# An antibody Fv against the helices of a fungal CFEM protein

A tyrosine set among aspartates and arginines marked one helix of the binding site on the target, a CFEM domain-containing protein from Dothideomycetes. All changes in binding described here, like the structures behind them, came from prediction and not from measurement.

The target, possibly one domain of the full protein: MKSFAILAVVGVALAQDAGSLPQCGQTCVNNMIAIAQSSFGCSSGDVACYCSNQDFGYGVRDCAREACGSDAVAAQVISYGATYCAGE

The starting Fv: VH: QVQLVQSGAEVKKPGASVKVSCKAFGYTSTRSDIHWVRQAPGQGLEWVGWIYPDSGKTNYAQKFQGRVTMTRDTSISTAYMELSRLRSDDTAVYYCARDGSWGQSLEIWGQGTMVTVSS VL: DIQMTQSPSSVSASVGDRVTIACRASESVLIALNWYQQRPGKAPQLLIYAASHLESGVPSRFSGSGSGTDFTLTINSLQPEDFATYYCQQVSTSPYTFGGGTKLEIK

Modelled complex:
């Protein structure tokens, strides 16, 4: 556990099946949740709010492409992001 | 209100190359990927690849690797797909499509460009 | 590559019928599955993304369901304008493959 910032969300449970995501993908989703709360005006836990802002999805995609080391892994993360928002 | 307008039909001989353009009109964003999908006459849809206009990063179906090149010119909101070493089974309508914020859900499609490859 | 198999390849139905189209993936795609409608001579149009979420402007008679490998598009109360070919597409793993299509003919 390396971050102690209030917006550093470690272990925040994603929607079902999040544990199968590579670490880079989990980090990307958690970072965008923090940004949704700080910059999009979303209340904590308001997944509908996160998912209604296009920058949430773009952020996860861009982060995954940069952080995950391969296009195949990034596509898995992007697919999870769509799953995360689909329960809404 | 966003529209994708593609270049006109092309007739090519085997061995030649074709370059199809896809210009965005209306409110545009460089954050959406541009996908290319083709459809041979009477056949289904086949994904060719995408380009991310902001970085120029591409992802191609392995079937087209080595023959396809996707590029863009963000100053004119235009994406391009070039297919080389054409053969008759490349005859198809080539579509560009813009994905949404979750990527890969092809929300807006161009009108298609017919490419005919015949001797 | 993930193979996407649609069934049936064609179906004839009457206005007002309920039609179900199946799509099967060769390996799990979770819910990363889109449905498109293509009317004759037109570009495809997105109907459903993330297996079950209707695209804006799509009539509520369309619905999608499924996860993993088995997916279904349902059209309740078929209308004349629904004469088209329907495609599923997986977007879990590149290349983002389409199913072979299901041609819906109005009887």
């Amino acid at each position: 556990m390396k971050s102690f910032a209030i917006l550093a969300v470690v272990g925040v449970a994603l929607a079902q099946d999040a544990g199968s995501l590579p670490q880079c993908g989990q980090t990307c989703v958690n970072n965008m949740i923090a940004i949704a709360q700080s910059s999009f005006g979303c209340s904590s836990g308001d997944v509908a709010c996160y998912c209604s802002n296009q920058d949430f999805g773009y952020g996860v995609r861009d982060c995954a492409r940069e952080a995950c080391g391969s296009d195949a892994v990034a596509a898995q993360v992007i697919s999870y992001g769509a799953t995360y928002c689909a329960g809404e | 209100q966003v529209q994708l307008v593609q270049s006109g039909a092309e007739v090519k001989k085997p061995g030649a190359s074709v370059k199809v353009s896809c210009k965005a009109f209306g409110y545009t964003s460089t954050r959406s990927d541009i996908h290319w999908v083709r459809q041979a006459p009477g056949q289904g849809l086949e994904w060719v690849g995408w380009i991310y206009p902001d970085s120029g990063k591409t992802n191609y179906a392995q079937k087209f690797q080595g023959r396809v090149t996707m590029t863009r010119d963000t100053s004119i909101s235009t994406a391009y797909m070039e297919l080389s070493r054409l053969r008759s089974d490349d005859t198809a309508v080539y579509y560009c499509a813009r994905d949404g914020s979750w990527g890969q859900s092809l929300e807006i499609w161009g009108q298609g460009t017919m490419v005919t490859v015949s001797s | 590559d993930i193979q996407m198999t649609q069934s049936p390849s064609s179906v004839s139905a009457s206005v007002g019928d309920r039609v179900t189209i199946a799509c099967r993936a060769s390996e799990s795609v979770l819910i990363a599955l889109n449905w498109y409608q293509q009317r004759p001579g037109k570009a495809p149009q997105l109907l459903i993304y993330a297996a079950s979420h209707l695209e804006s402007g799509v009539p509520s008679r369309f619905s999608g369901s499924g996860s993993g490998t088995d997916f279904t598009l349902t059209i309740n109360s078929l209308q004349p304008e629904d004469f088209a070919t329907y495609y599923c597409q997986q977007v879990s793993t590149s290349p983002y493959t389409f199913g072979g299509g299901t041609k819906l003919e109005i009887k």

That tyrosine was Tyr58. Antibody residues carry the prefix VH or VL, and the rest belong to the target. Numbering runs sequentially along each chain, following no antibody scheme. The starting Fv served as the first lead.

## Candidate 1

VH Arg31→Trp/VH Ser101→Asn made predicted binding far weaker than the starting Fv's. VH Arg31 had formed salt bridges with Asp55 and Asp62, and both original residues had rested against Tyr58. Tryptophan could not supply that charge, but the candidate could not be placed reliably on the target, so the cause remained uncertain.

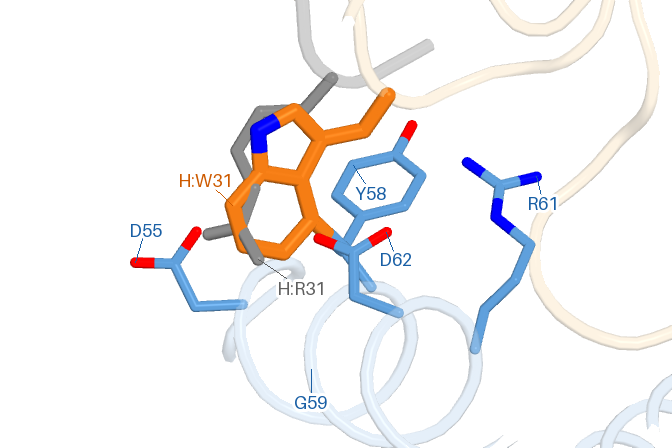
VH Arg31→Trp near Asp55, Tyr58 and Asp62, with the old side chain gray, the new one orange and target residues blue. These views use one predicted model apiece and draw its polar contacts as dashes; the text counts only contacts that most of the models share.

## Candidate 2

VH Arg31→Asp/VL Ala50→Phe left predicted affinity about the same, and the current lead stayed. VH Asp31 gave up both salt bridges and put negative charge beside Asp55, while VL Phe50 lay against Ala75, Ile78 and Ser79 in a shifted pose. The added packing may have offset the poorer charge match.

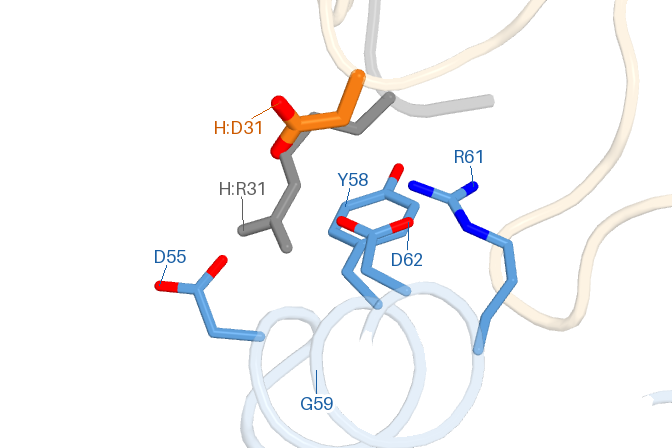
VH Arg31→Asp beside target Asp55, Tyr58 and Asp62.

## Candidate 3

With VH Gln104→Glu/VL His53→Asn, predicted affinity was far higher, and this became the current lead. Neither original residue had much contact with the target. VH Glu104 now paired its negative charge with Arg65, while VL Asn53 hydrogen-bonded to Thr83 and packed against Ala86. Either edit, or both, could have supplied the gain.

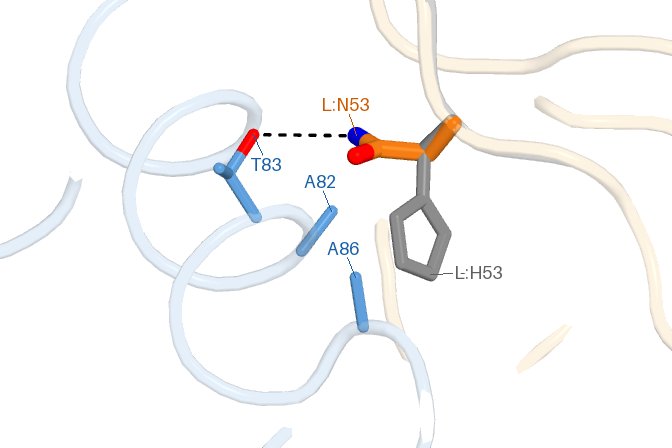
VL His53→Asn near target Thr83 and Ala86, with the old binder superimposed on the new pose.

## Candidate 4

VH Asp99→Asn/VL Ala32→Val was predicted to impair binding severely and was dropped. VH Asn99 remained at the fringe of the interface, though it removed a negative charge near Arg61. The bulkier VL Val32 reached Ala75, while VH Trp102 lost its packing against Val60 and Ile78. A less snugly seated tryptophan may have contributed.

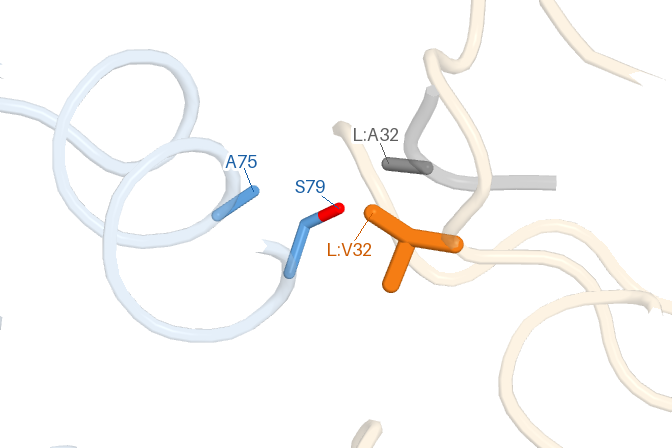
VL Ala32→Val beside target Ala75 and Ser79.

## Candidate 5

Predicted binding hardly changed with VH Asp33→Gly/VL Thr93→Ser, and neither edit was kept. Glycine removed a salt bridge to Arg65, and serine lost a glancing contact with Ala72. VH Tyr52 picked up a hydrogen bond to Arg65, perhaps compensating for the missing bridge.

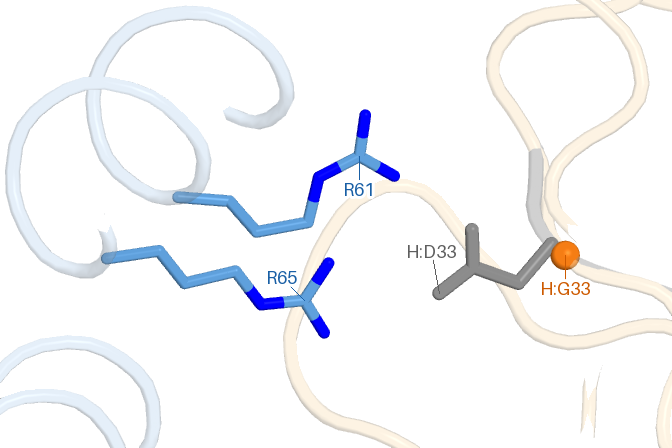
VH Asp33→Gly near target Arg61 and Arg65.

## Candidate 6

The candidate carrying VH Gly103→Trp/VL Ser92→Lys was expected to be a far weaker binder and was discarded. VH Gly103 had grazed Ile78, and VL Ser92 had skirted Asp71, Ala72 and Ala75. Large replacements may have crowded that helix, though no dependable pose was available to show it.

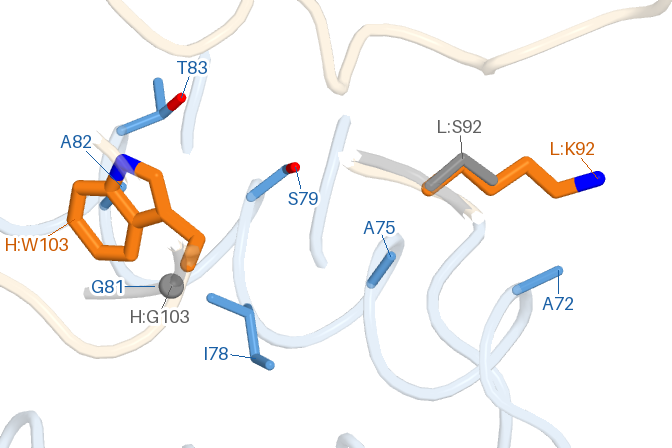
VH Gly103→Trp/VL Ser92→Lys superimposed on the earlier pose, near target Ala72, Ala75 and Ile78.

## Candidate 7

VH Glu104→Trp/VL Val91→Phe lowered predicted affinity, so the current lead stood. VH Trp104 lay against Arg65 in place of the salt bridge, and VL Phe91, like the valine, only brushed Ala75. The extra aromatic bulk apparently offered too little in return for a polar interaction.

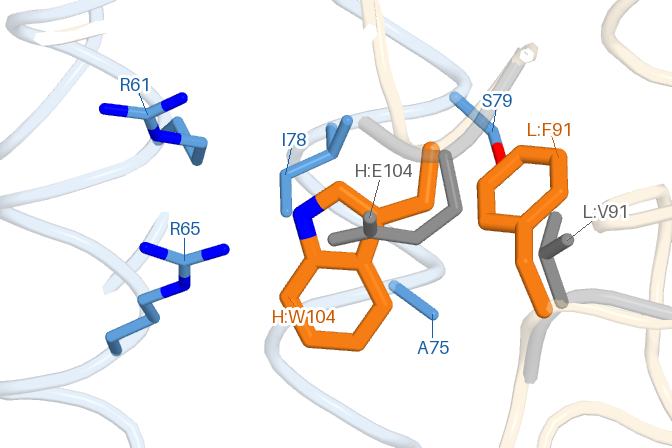
VH Glu104→Trp/VL Val91→Phe with target Arg65, Ala75 and Ile78.

## Candidate 8

After VH Ser32→Trp/VL Asn53→Trp, predicted affinity was similar, and the current lead was retained. VH Trp32 packed against Tyr58 as the serine had, and VL Trp53 exchanged the Thr83 hydrogen bond for packing while keeping Ala86. Elsewhere, VH Arg31 lost its bridge to Asp55 and VH Asp33 gained one to Arg61. These trades seemed to cancel.

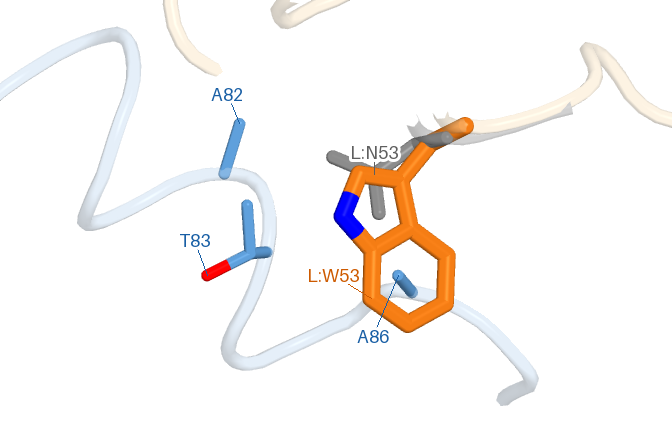
VL Asn53→Trp beside target Ala82, Thr83 and Ala86.

## Candidate 9

VH Glu104→Gln/VL Ser94→His was predicted to improve binding and became the current lead. The restored glutamine surrendered the Arg65 bridge, but hydrogen-bonded to Ser79 and the Ala75 backbone and packed against Ala75 and Ile78. Unlike a carboxylate, its amide could donate hydrogen bonds. VL His94 added packing and a hydrogen bond at Asp71, where serine had made no lasting contact. The two contributions were not separated.

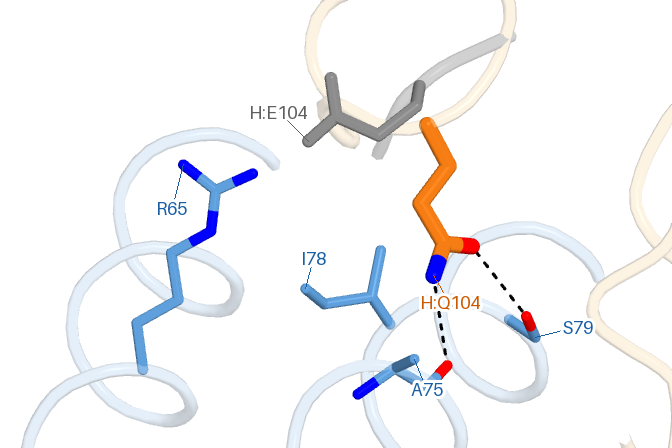
VH Glu104→Gln among target Arg65, Ala75, Ile78 and Ser79.

## Candidate 10

Predicted affinity decreased with VH Ser29→Glu/VL Val29→Asn, and both edits were dropped. VH Glu29 added a hydrogen bond to the existing Tyr58 packing, while VL Asn29 lost a faint contact with Gln76. The cost may have been indirect, since VH Tyr27 lost its hydrogen bond to Gln54 and VL Ile31 its packing against Ser79.

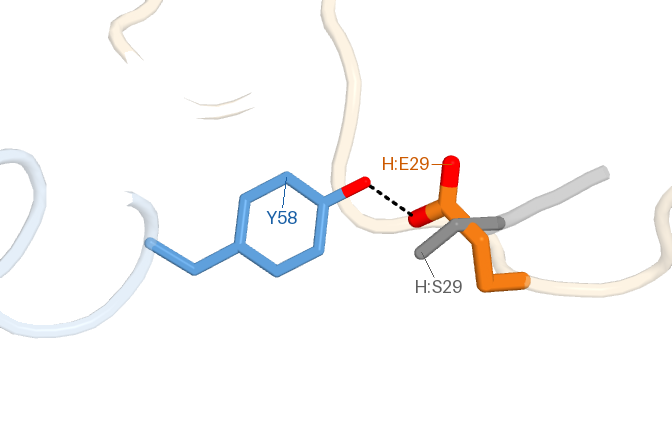
VH Ser29→Glu next to target Tyr58.

## Candidate 11

VH Arg31→Gly/VH Ser101→Arg gave weaker predicted binding and was not kept. VH Gly31 retained the backbone hydrogen bond to Arg61 but lost both salt bridges and the Tyr58 packing. VH Arg101 reached the Cys51 backbone with a hydrogen bond, yet also stopped packing against Tyr58. Uncovering the tyrosine plausibly added to the cost of the lost bridges.

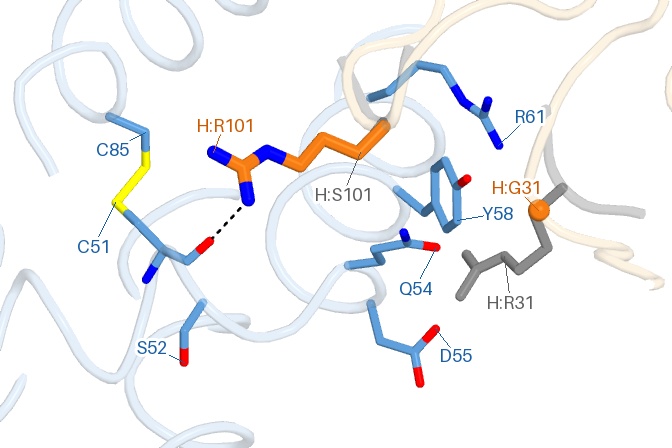
VH Arg31→Gly/VH Ser101→Arg near target Cys51, Asp55 and Tyr58.

## Candidate 12

With VH Trp102→Gln/VL Ala32→Tyr, predicted affinity was far lower, and the current lead remained. VH Trp102 had spanned both helices, contacting Phe56, Gly57, Val60, Ile78, Gly81, Ala82 and Cys85. Lacking side chains, the glycines probably left room for its broad ring. Glutamine kept only Ala82 and Cys85, a loss that new packing between VL Tyr32 and Ser79 apparently could not repay.

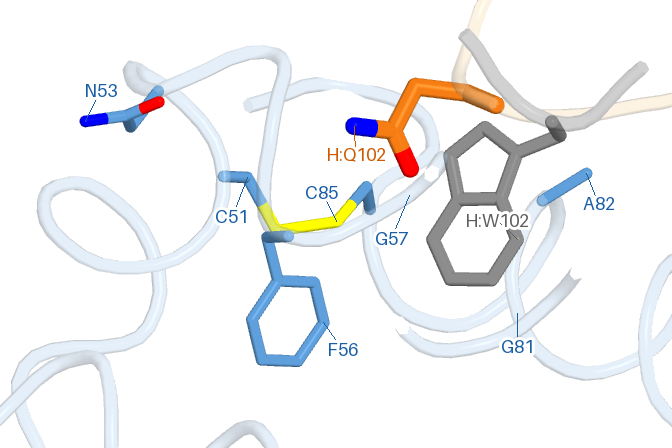
VH Trp102→Gln among target Phe56, Gly57, Gly81, Ala82 and Cys85.

## Candidate 13

VH Ser32→Asp/VH Trp102→Met was expected to yield a weaker binder and was set aside. VH Asp32 turned a marginal Tyr58 contact into packing and a hydrogen bond, but VH Met102 reached only Gly57 and Cys85. This suggested that a flexible hydrophobic chain was a poor substitute for a flat ring there.

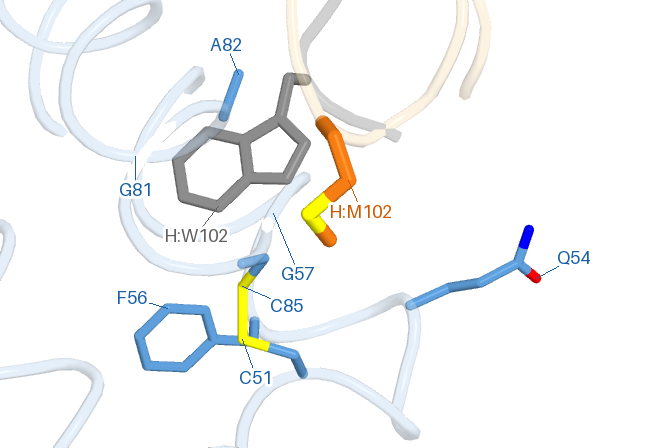
VH Trp102→Met near target Gly57, Gly81 and Cys85.

## Candidate 14

Predicted binding was far weaker after VH Arg31→Ser/VL Asn53→His, and neither edit was carried forward. VH Ser31 still contacted Tyr58 and Arg61 but could not bridge to Asp55 or Asp62. VL His53 kept Ala86 and lost the Thr83 hydrogen bond. Removing polar links to both helices at once may explain the size of the drop.

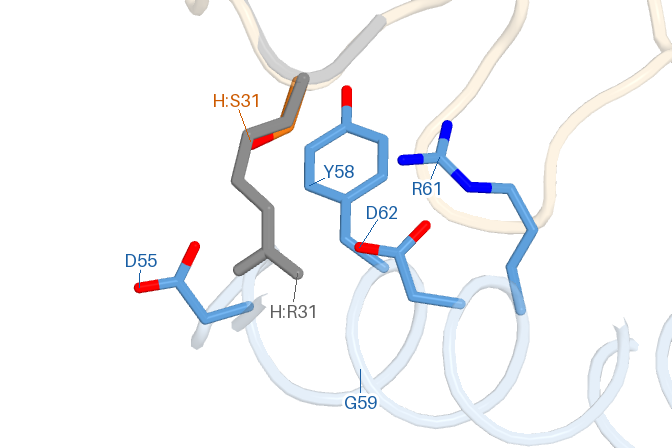
VH Arg31→Ser with target Asp55, Tyr58, Arg61 and Asp62.

## Candidate 15

VH Tyr52→Arg/VL Leu30→Tyr increased predicted affinity, making this the current lead. VH Arg52 replaced hydrogen bonds to Arg61 and Asp62 with a salt bridge to Asp62, although it sat near the like charges of Arg61 and Arg65. The larger VL Tyr30 extended the leucine's Gln76 packing to Ser79, and VL Thr93 and VL His94 gained contacts with Asp71. Any of these additions might have helped.

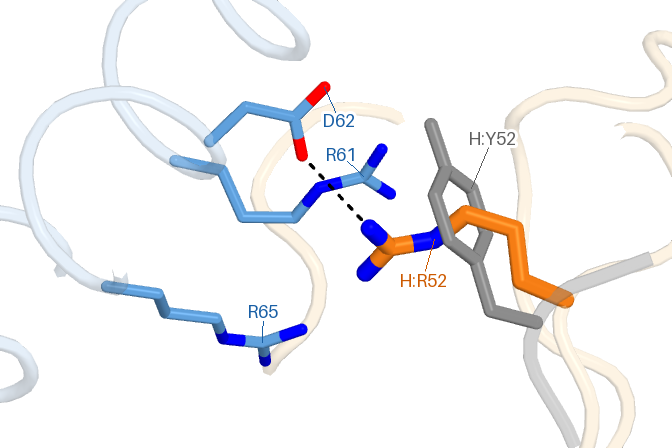
VH Tyr52→Arg beside target Arg61, Asp62 and Arg65.

## Candidate 16

VH Arg31→Tyr/VH Trp102→Phe had little effect on predicted binding and was not adopted. VH Phe102 preserved all the tryptophan's packing except at Ile78, consistent with a preference for aromatic rings. VH Tyr31 lost both salt bridges, but kept the Tyr58 packing and backbone hydrogen bond and removed a like charge near Arg61. The bridges thus appeared dispensable in this combination.

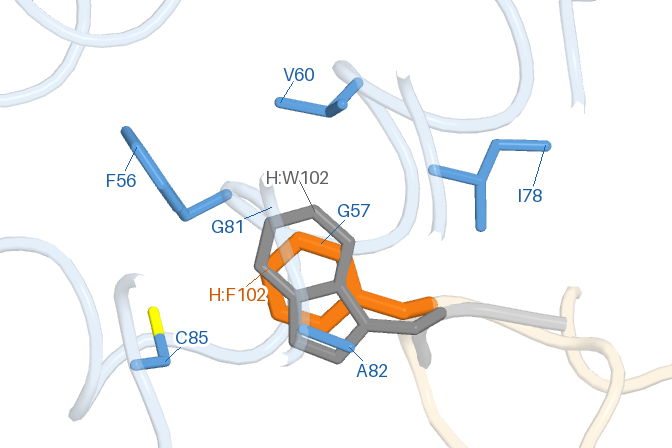
VH Trp102→Phe among target Phe56, Val60, Ile78 and Cys85.

## Candidate 17

Predicted affinity held roughly steady with VH Ser29→Thr/VH Arg52→Ser, leaving the current lead in place. VH Thr29 loosened the contact with Tyr58, and VH Ser52 shed both the attraction to Asp62 and the nearby repulsions. Those charge effects may have balanced, hinting that candidate 15 owed more to VL Tyr30.

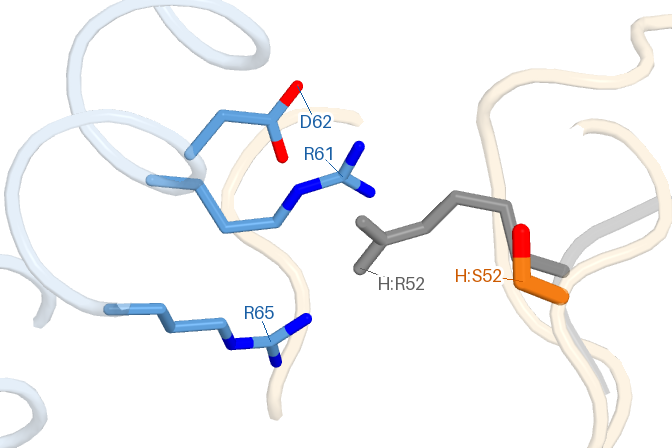
VH Arg52→Ser near target Arg61, Asp62 and Arg65.

## Candidate 18

VH Ser101→Lys/VL Ser92→Met was predicted to impair binding and was dropped. VH Lys101 gained a hydrogen bond to the Cys51 backbone but lost Gly57, while VL Met92 packed against Ala72 and Gln76, where serine had made little contact. Elsewhere, hydrogen bonds to Tyr58, Ala75 and Asp71 disappeared, suggesting that the longer side chains disturbed the surrounding fit.

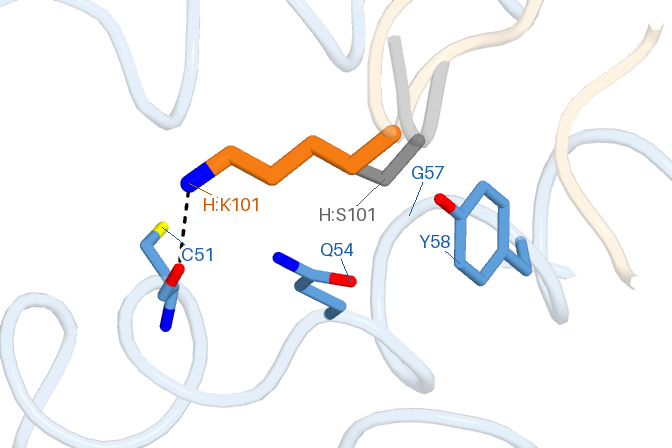
VH Ser101→Lys beside target Cys51, Gln54, Gly57 and Tyr58.

## What the predictions favored

Candidate 15 was the best overall, with far higher predicted affinity than the start and a confidently modelled interface. It carried VH Tyr52→Arg/VL Leu30→Tyr/VL His53→Asn/VL Ser94→His.

Its sequence: VH: QVQLVQSGAEVKKPGASVKVSCKAFGYTSTRSDIHWVRQAPGQGLEWVGWIRPDSGKTNYAQKFQGRVTMTRDTSISTAYMELSRLRSDDTAVYYCARDGSWGQSLEIWGQGTMVTVSS VL: DIQMTQSPSSVSASVGDRVTIACRASESVYIALNWYQQRPGKAPQLLIYAASNLESGVPSRFSGSGSGTDFTLTINSLQPEDFATYYCQQVSTHPYTFGGGTKLEIK

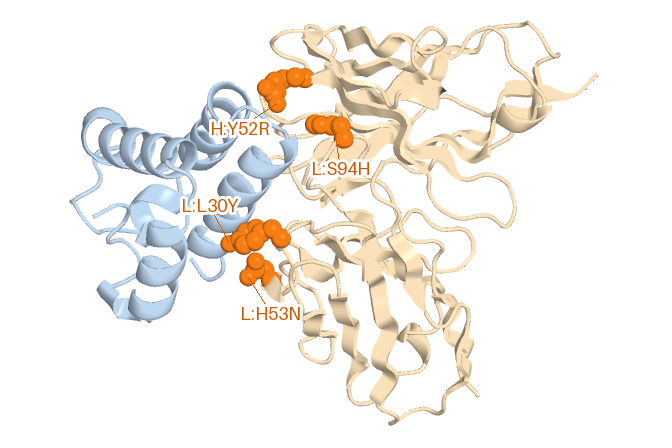
The final complex, with the target pale blue, the binder pale orange and side chains that differ from the start as orange spheres.

Because edits came in pairs, preferences at single positions remained inferences. The predictions favored an aromatic ring at VH 102, tryptophan or possibly phenylalanine, across the patch around Gly57 and Gly81. At VH 31 they favored a side chain covering Tyr58, with arginine also pairing with Asp55 and Asp62, though tyrosine and aspartate were tolerated alongside other edits. Along the other helix, they favored hydrogen-bonding partners, namely VL Asn53 for Thr83, VH Gln104 for Ala75 and Ser79, and VL His94 for Asp71, together with packing from VL Tyr30. Charge at VH 33 and VH 52 seemed optional.

The predictions argued against non-aromatic replacements at VH 102, glycine or serine at VH 31, and larger residues in place of VH Ser101, VH Gly103, VL Ala32 or VL Ser92.